# Designing a minibinder against ribonuclease H

The target is ribonuclease H from Actinomycetaceae, possibly a single domain: MTEIGRPKAGYDLVIATDGSCSGNPGPGGWAWVEQYSGRTAAGGAHQTTNNIMELTAMISALEFAGPEADLLLRSDSSYVIKAMTEWAPGWRRRGWKKADGKPVLNRELIEKMVNLYESRTGRTDVEWVRGHSGDAANELADRLAVEQTNLHA

The starting design is a 75-residue minibinder: RPPDFEEAMTELSDGSDAAAIPFLEKGEPMVFLQIETTNGGERDAWVRRDEVARFSPEDQALLRKGFDAIDRALQ

Backbone model:
């Protein structure tokens, strides 16, 4: 058994994403772990928020997967999951704007994420994972994101 | 005719620097409150109807709008 946990069967790629931030705003980091290969990616920023890092992790994972792989995305961010799978159609119909004409918060990242997600041709499923609950891939992604947060402090 | 559910659920994310996004979690009415702070941070809360009284008067006004939208959508 690998230290990143056994990937769920039925997908070409299973990717766990996570973000971290020390402050609000403050230094932050993002990471993902692909569970079949053990491939990881990570990065960070000096001045960011946790939701920006969670969105960035998901965008990077979607870019890595490409449009055709059968993909399972795993995240502990209800915000990212609901923005991507539930709230985006309404926001798109309204031009990604609030009633006062101002953009929805994090609009540019959300729009990029949703465009990547919706343009996929392969099977694409999204699963919520409770953070800090013993899921090995989520815990590795968290550790990598925290390392990046510390590097960008 | 009641407003389209999806449309009603997004109406109250509008109208301020804050968003109060109504949704259902396993059938339970919920509001996601998302406020950009003046220094560029982000204050978030995932709120059940019975938790509204715990929030500031300012936040309560936004939250009530969100729950009212759910009520209209479910009529």
């Amino acid at each position: 058994m690998t230290e990143i946990g056994r990937p769920k069967a039925g997908y070409d790629l299973v990717i766990a994403t996570d973000g971290s931030c020390s402050g609000n705003p403050g230094p932050g980091g993002w990471a993902w772990v692909e569970q079949y290969s053990g491939r990881t990616a990570a990065g960070g920023a000096h001045q960011t928020t946790n939701n920006i890092m969670e969105l960035t992790a998901m965008i990077s994972a979607l870019e890595f997967a490409g449009p055709e792989a059968d993909l399972l995305l795993r995240s502990d961010s209800s915000y990212v999951i609901k923005a991507m799978t539930e709230w985006a159609p309404g926001w798109r119909r309204r031009g990604w704007k609030k009633a006062d004409g101002k953009p929805v918060l994090n609009r540019e990242l959300i729009e990029k994420m949703v465009n990547l997600y919706e343009s996929r041709t392969g099977r694409t499923d999204v699963e919520w994972v409770r953070g800090h609950s013993g899921d090995a891939a989520n815990e590795l992604a968290d550790r990598l994101a925290v390392e990046q947060t510390n590097l960008h402090a | 005719r009641p407003p389209d559910f999806e449309e009603a659920m997004t109406e109250l994310s509008d109208g301020s620097d804050a968003a109060a996004i109504p949704f259902l979690e396993k059938g339970e009415p919920m509001v996601f409150l998302q406020i950009e702070t003046t220094n560029g941070g982000e204050r978030d809360a995932w709120v059940r109807r019975d938790e509204v009284a715990r929030f500031s008067p300012e936040d309560q006004a936004l939250l009530r709008k969100g729950f009212d939208a759910i009520d209209r959508a479910l009529q």

The site combines target helices, carrying N51, Y79, K82, W87, W91, R93 and R94, with loops carrying N24, K98 to D100, L105 and N106. The binder meets it mainly with side chains on its strands. All structures and binding effects here are computed, and however plausible they seem, none has been measured.

1. Binder E42, on strand 4, hydrogen-bonds to target N51 and N106, rests against N51 and L105, and makes a backbone hydrogen bond to N24. Does E42Q compromise predicted recognition of the target? Yes, severely. The variant has no reliably modelled position on the target. Glutamine is almost the same size as glutamate, so the charged carboxylate probably matters.

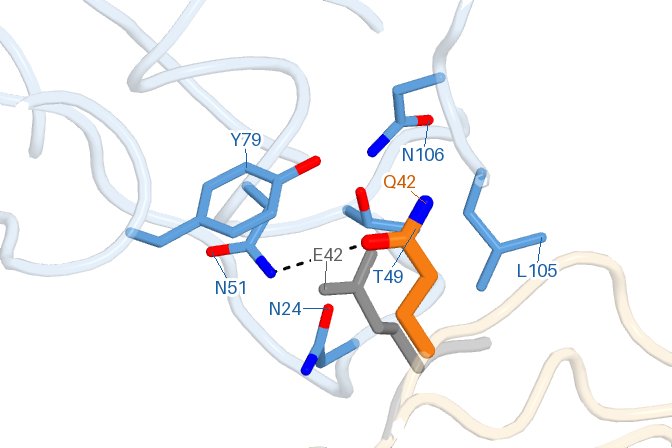
E42Q, with the old side chain in gray, the new one in orange and target residues, including N51, L105 and N106, in blue. Only one of the repeated predictions is pictured each time, with dashes for its possible hydrogen bonds; the text follows the consensus of the predictions, so the two can differ.

2. E42H puts an imidazole ring in place of the same carboxylate beside target N51 and N106. Hypothetically, would binding be worse or better? Far worse, by prediction. No trustworthy complex emerges, perhaps because histidine reproduces neither the charge nor the hydrogen-bond geometry of glutamate.

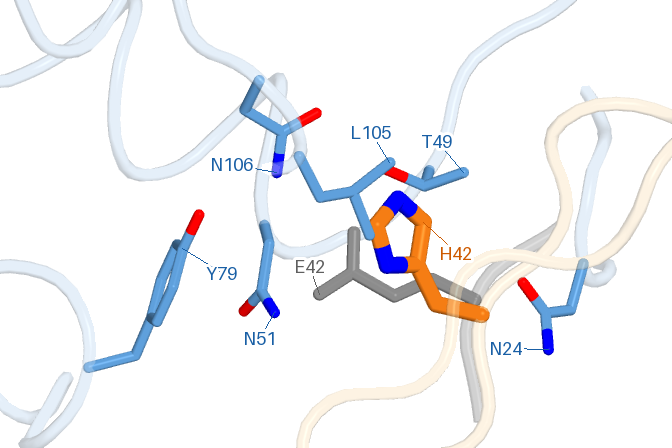
E42H beside target N24, N51 and N106.

3. Binder F32, on strand 3, lies against target Y79 and W87. Is F32L likely to strengthen binding? No, it is predicted to weaken it greatly. The binder's placement becomes uncertain. Leucine is still hydrophobic, but these target rings may need a broad, flat partner.

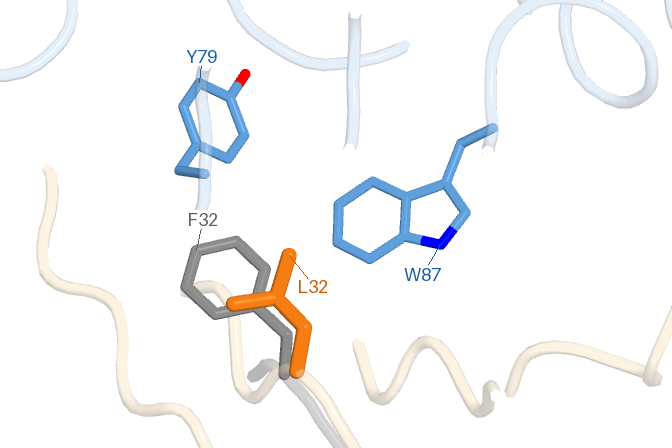
F32L with target Y79 and W87.

4. E42D shortens the binder side chain that reaches target N51 and N106, keeping its charge. Does it make a better binder? No, a much worse one is predicted. D42 retains the backbone bond to N24 and the contact with L105, but loses its hold on N51 and N106. Charge apparently needs enough reach to be useful here.

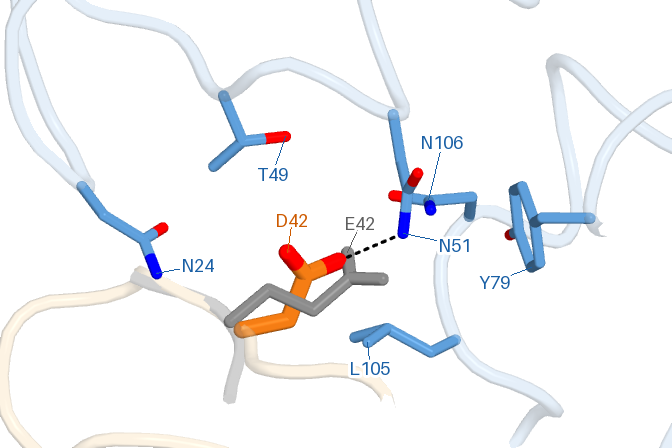
E42D near target N24, N51, L105 and N106.

5. Binder Q34, on strand 3, hydrogen-bonds to target Y79 and touches L105. Does Q34E compromise recognition? No, predicted recognition improves, and this variant becomes the best design so far. E34 keeps the L105 contact but gives up the bond to Y79. The binder shifts: its D4 gains salt bridges with target R93 and R94, its P2 meets target E86, and its I21 leaves target W91. The benefit may come from that shift, since the contacts of E34 itself do not explain it.

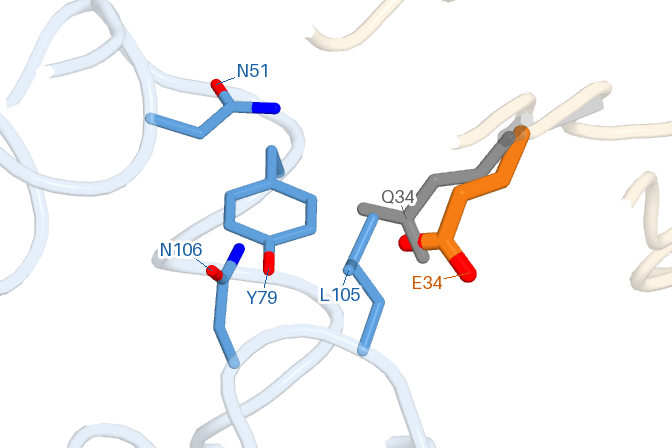
Q34E beside target Y79 and L105.

6. With E34 carried forward, binder E42 still bonds to target N24, N51 and N106, and touches T49 and L105. Would E42V make modelled binding worse or better? Far worse. No dependable binding arrangement is found. Valine's short, nonpolar side chain cannot hydrogen-bond to the asparagines, which probably accounts for the loss.

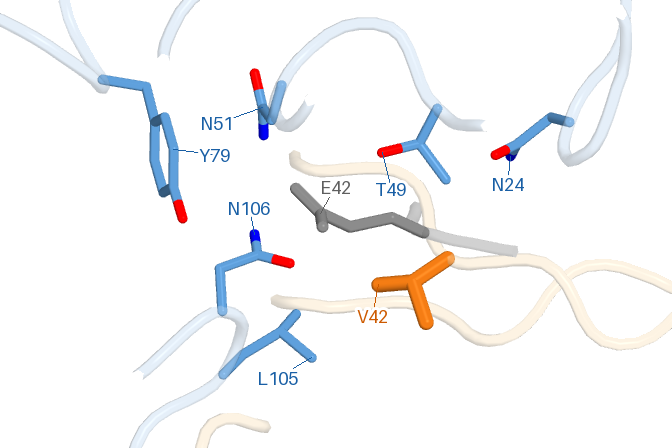
E42V among target T49, N51, L105 and N106.

7. Binder E25, on strand 2, forms a salt bridge with target K82. Is E25Q likely to strengthen binding? No, weaker binding is expected. Q25 still hydrogen-bonds to K82, but a neutral amide presumably attracts the lysine less than a carboxylate does.

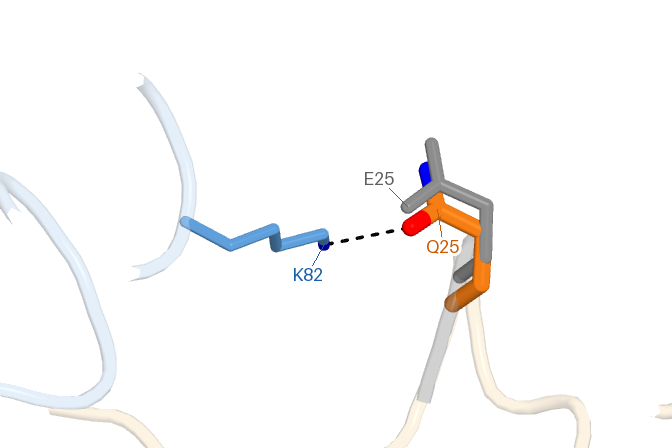
E25Q facing target K82.

8. Binder E36, on strand 3, sits against target L105. Does the hydrophobic substitution E36I make a better binder? No, the prediction is for a far worse one. I36 still touches L105, while binder E42 loses its contact with that leucine. The branched side chain may disturb nearby packing, though this small change hardly explains so large a drop.

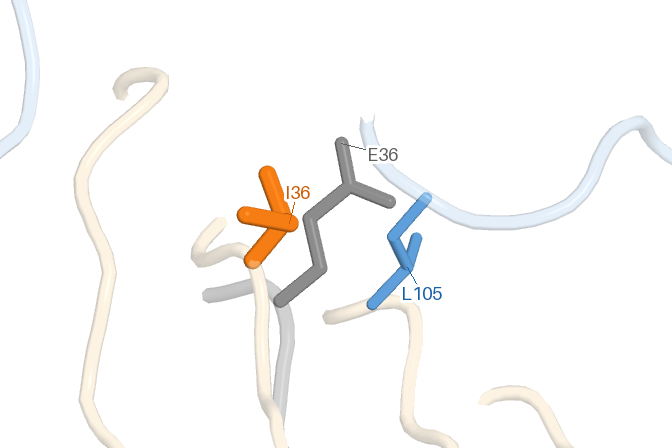
E36I next to target L105.

9. E36F offers target L105 an aromatic ring in place of the same glutamate. Does it compromise recognition? Yes, predicted recognition suffers badly. The complex can no longer be modelled with confidence. Added bulk or lost charge could be responsible.

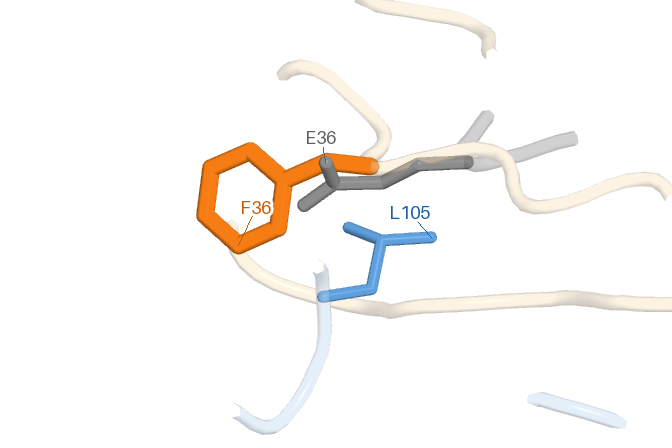
E36F with target L105.

10. E36Y replaces that glutamate beside target L105 with a ring bearing a polar hydroxyl. Hypothetically, would this make binding worse or better? Much worse, as computed. Y36 still lies against L105, so the contacts give no clear cause. All three replacements remove the carboxylate, suggesting that glutamate contributes something beyond packing.

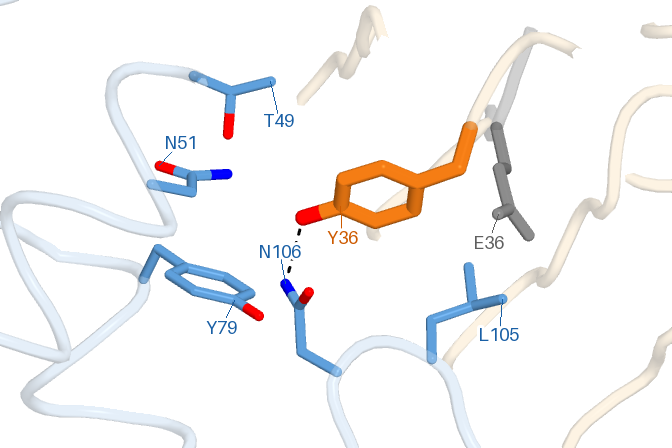
E36Y near target N51, Y79 and L105.

11. Binder E34 touches target L105 in the best design so far. Is E34M likely to strengthen binding? No, predicted binding weakens. M34 meets both Y79 and L105, and binder E7 gains contact with target W91, but binder E42 no longer packs against target N51. The extra hydrophobic contact may not repay the disturbance at E42.

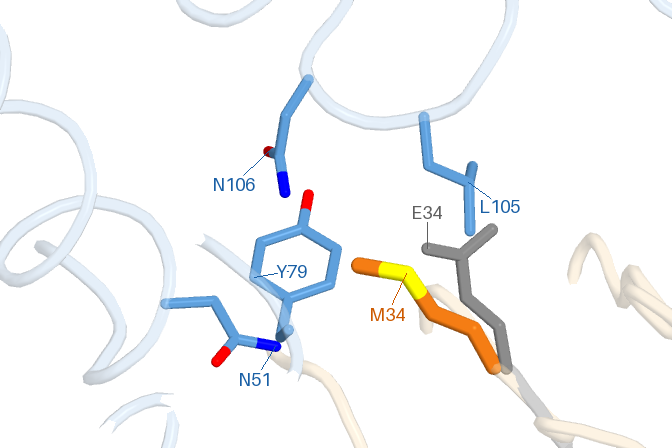
E34M beside target N51, Y79 and L105.

12. Binder F23, on strand 2, rests against target K82 and W87. Does F23V make a better binder? No, a far worse one in the prediction. V23 reaches only K82. The binder shifts, separating its P2 from target E86 and its D4 from target R93 and R94. The larger ring probably steadies the interface by reaching W87.

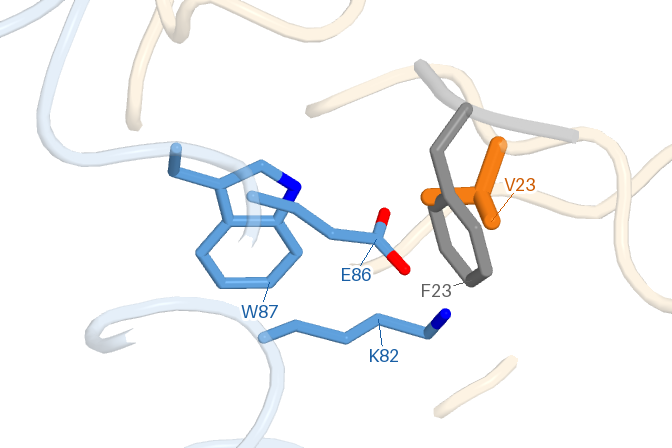
F23V with target K82, E86 and W87.

13. Binder R43, on strand 4, only grazes target N24. Does R43L compromise recognition? Yes, computed recognition falls sharply. The variant has no convincing position on the target, which such a faint original contact cannot explain. Arginine might instead support the binder's own fold or charge balance.

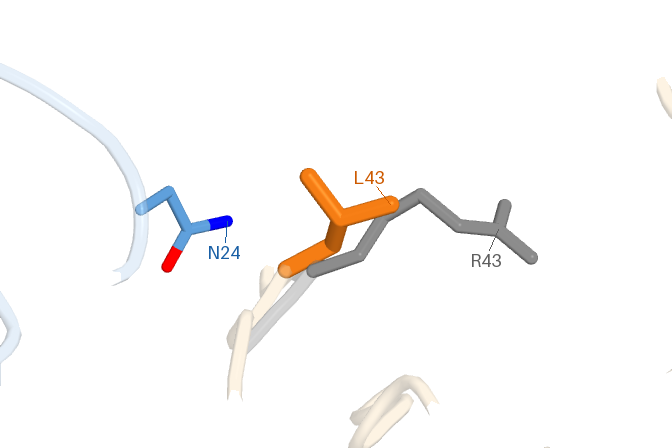
R43L near target N24.

14. F32I puts a branched aliphatic side chain where the binder's ring meets target Y79 and W87. Would predicted binding be worse or better? Worse by a wide margin. As with leucine, no reliable complex results, strengthening the inference that this spot needs aromatic shape as well as hydrophobicity.

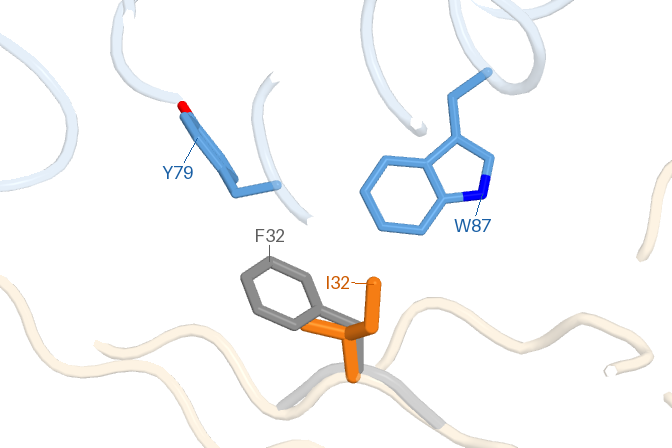
F32I facing target Y79 and W87.

15. E25Y replaces the binder's salt-bridge partner for target K82 with tyrosine. Is it likely to strengthen binding? No, it is expected to weaken it greatly. The modelled placement is too uncertain to read contacts from. Tyrosine removes the charge, as glutamine does, and its bulk may account for the heavier penalty.

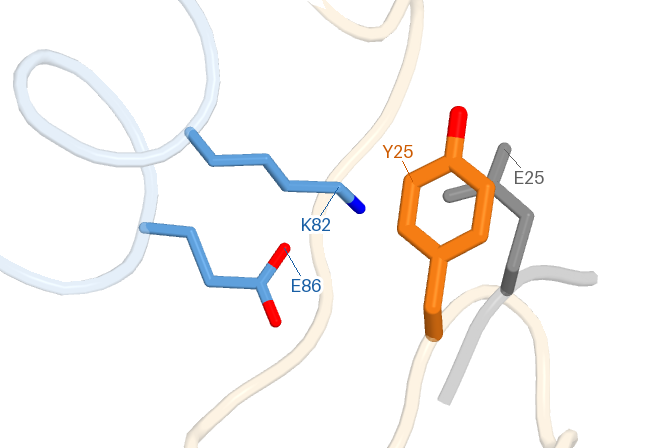
E25Y beside target K82 and E86.

16. Binder M9, on strand 1, lies against the target loop residues K98, A99 and D100. Does M9A make a better binder? Yes, it is predicted to, and the variant becomes the best design so far. A9 keeps contact with A99 and D100. Binder I21 regains target W91, and binder D17 meets target K102, although it also approaches the like-charged D100. A smaller side chain may let the neighbouring surfaces settle together.

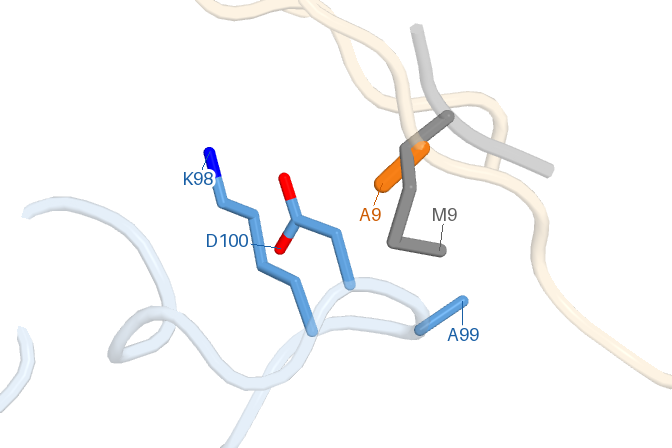
M9A against target K98, A99 and D100.

17. In the design carrying A9 and E34, binder loop residue E7 hydrogen-bonds to target W91 and forms a salt bridge with R94. Does E7F compromise recognition? Yes, heavily, according to the prediction. F7 touches target W91, K98 and V104, but both polar interactions disappear, and binder A9 loses target A99. The new packing apparently cannot replace what is lost.

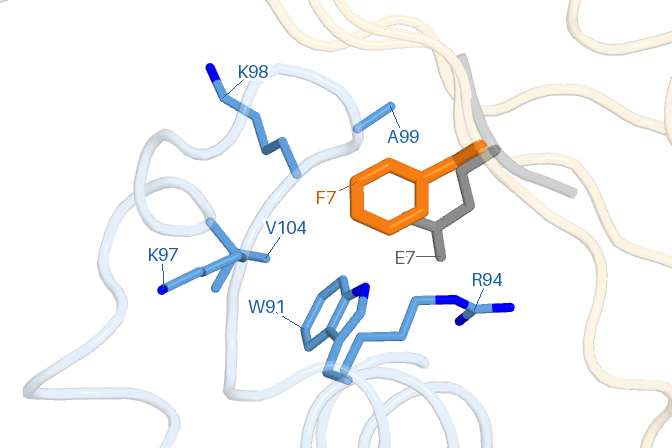
E7F among target W91, R94, K98 and V104.

18. Binder G41, on strand 4, lightly brushes target N24, P25 and T49. Hypothetically, would G41R make binding worse or better? Worse, as modelled. R41 leans on P25, while binder E42 loses its hydrogen bond to target N106. Replacing the small, flexible glycine may pull its neighbour out of alignment.

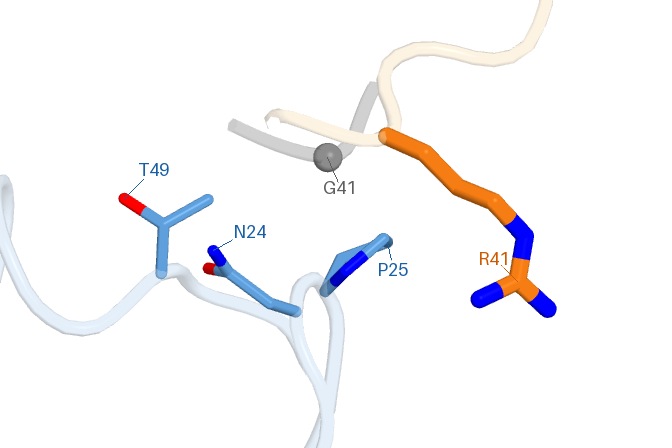
G41R near target N24, P25 and T49.

19. Binder E34 still touches target L105, and E34Q restores the starting glutamine, now alongside A9. Is it likely to strengthen binding? No, the predicted effect is about neutral, so E34 stays. Q34 touches L105 without recovering its bond to Y79. The earlier advantage of glutamate therefore seems to depend on the rest of the design and how it sits.

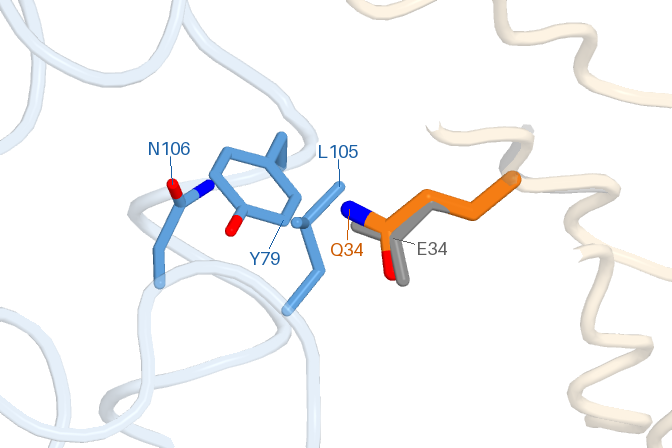
E34Q with target Y79, L105 and N106.

The best design overall carries Q34E and M9A: RPPDFEEAATELSDGSDAAAIPFLEKGEPMVFLEIETTNGGERDAWVRRDEVARFSPEDQALLRKGFDAIDRALQ

It is predicted to bind far better than the starting design, and its interface is modelled with confidence.

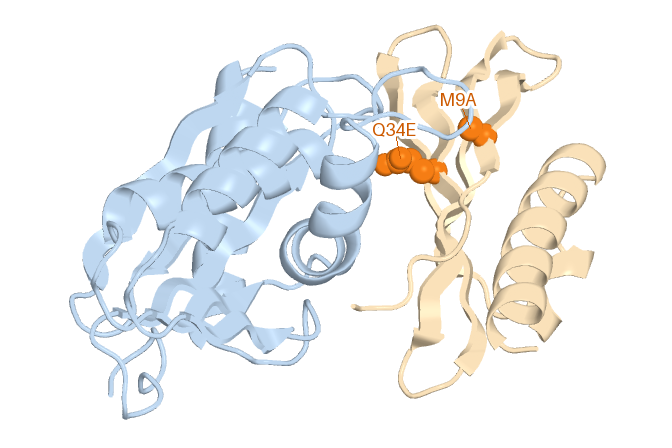
The whole final complex, with the target in pale blue, the binder in pale orange and the substituted side chains A9 and E34 as orange spheres.

Against this target, the predictions favor an aromatic centre with well-placed acidic groups around it. Binder F23, F32 and W46, together with I21, cover the target patch formed by Y79, K82, W87 and W91. Phenylalanine is strongly preferred to the smaller aliphatic residues tried at 23 and 32, while the case for I21 and W46 rests on contacts alone.

Around that centre, the predictions favor glutamate at binder position 42, with the charge and length to engage target N51 and N106. They also favor glutamate at 25 for target K82, at 7 for target W91 and R94, and, for less clear reasons, at 36 beside target L105. Binder D4 adds salt bridges with target R93 and R94, and binder D17 pairs with target K102. Alanine suits position 9 better than methionine, and with it in place, position 34 accepts glutamate or glutamine.

The substitutions to avoid are those that trade these glutamates for hydrophobic side chains, shrink the central rings, or disturb E42, whose neighbours G41 and R43 fare better than the replacements tried despite making little contact with the target.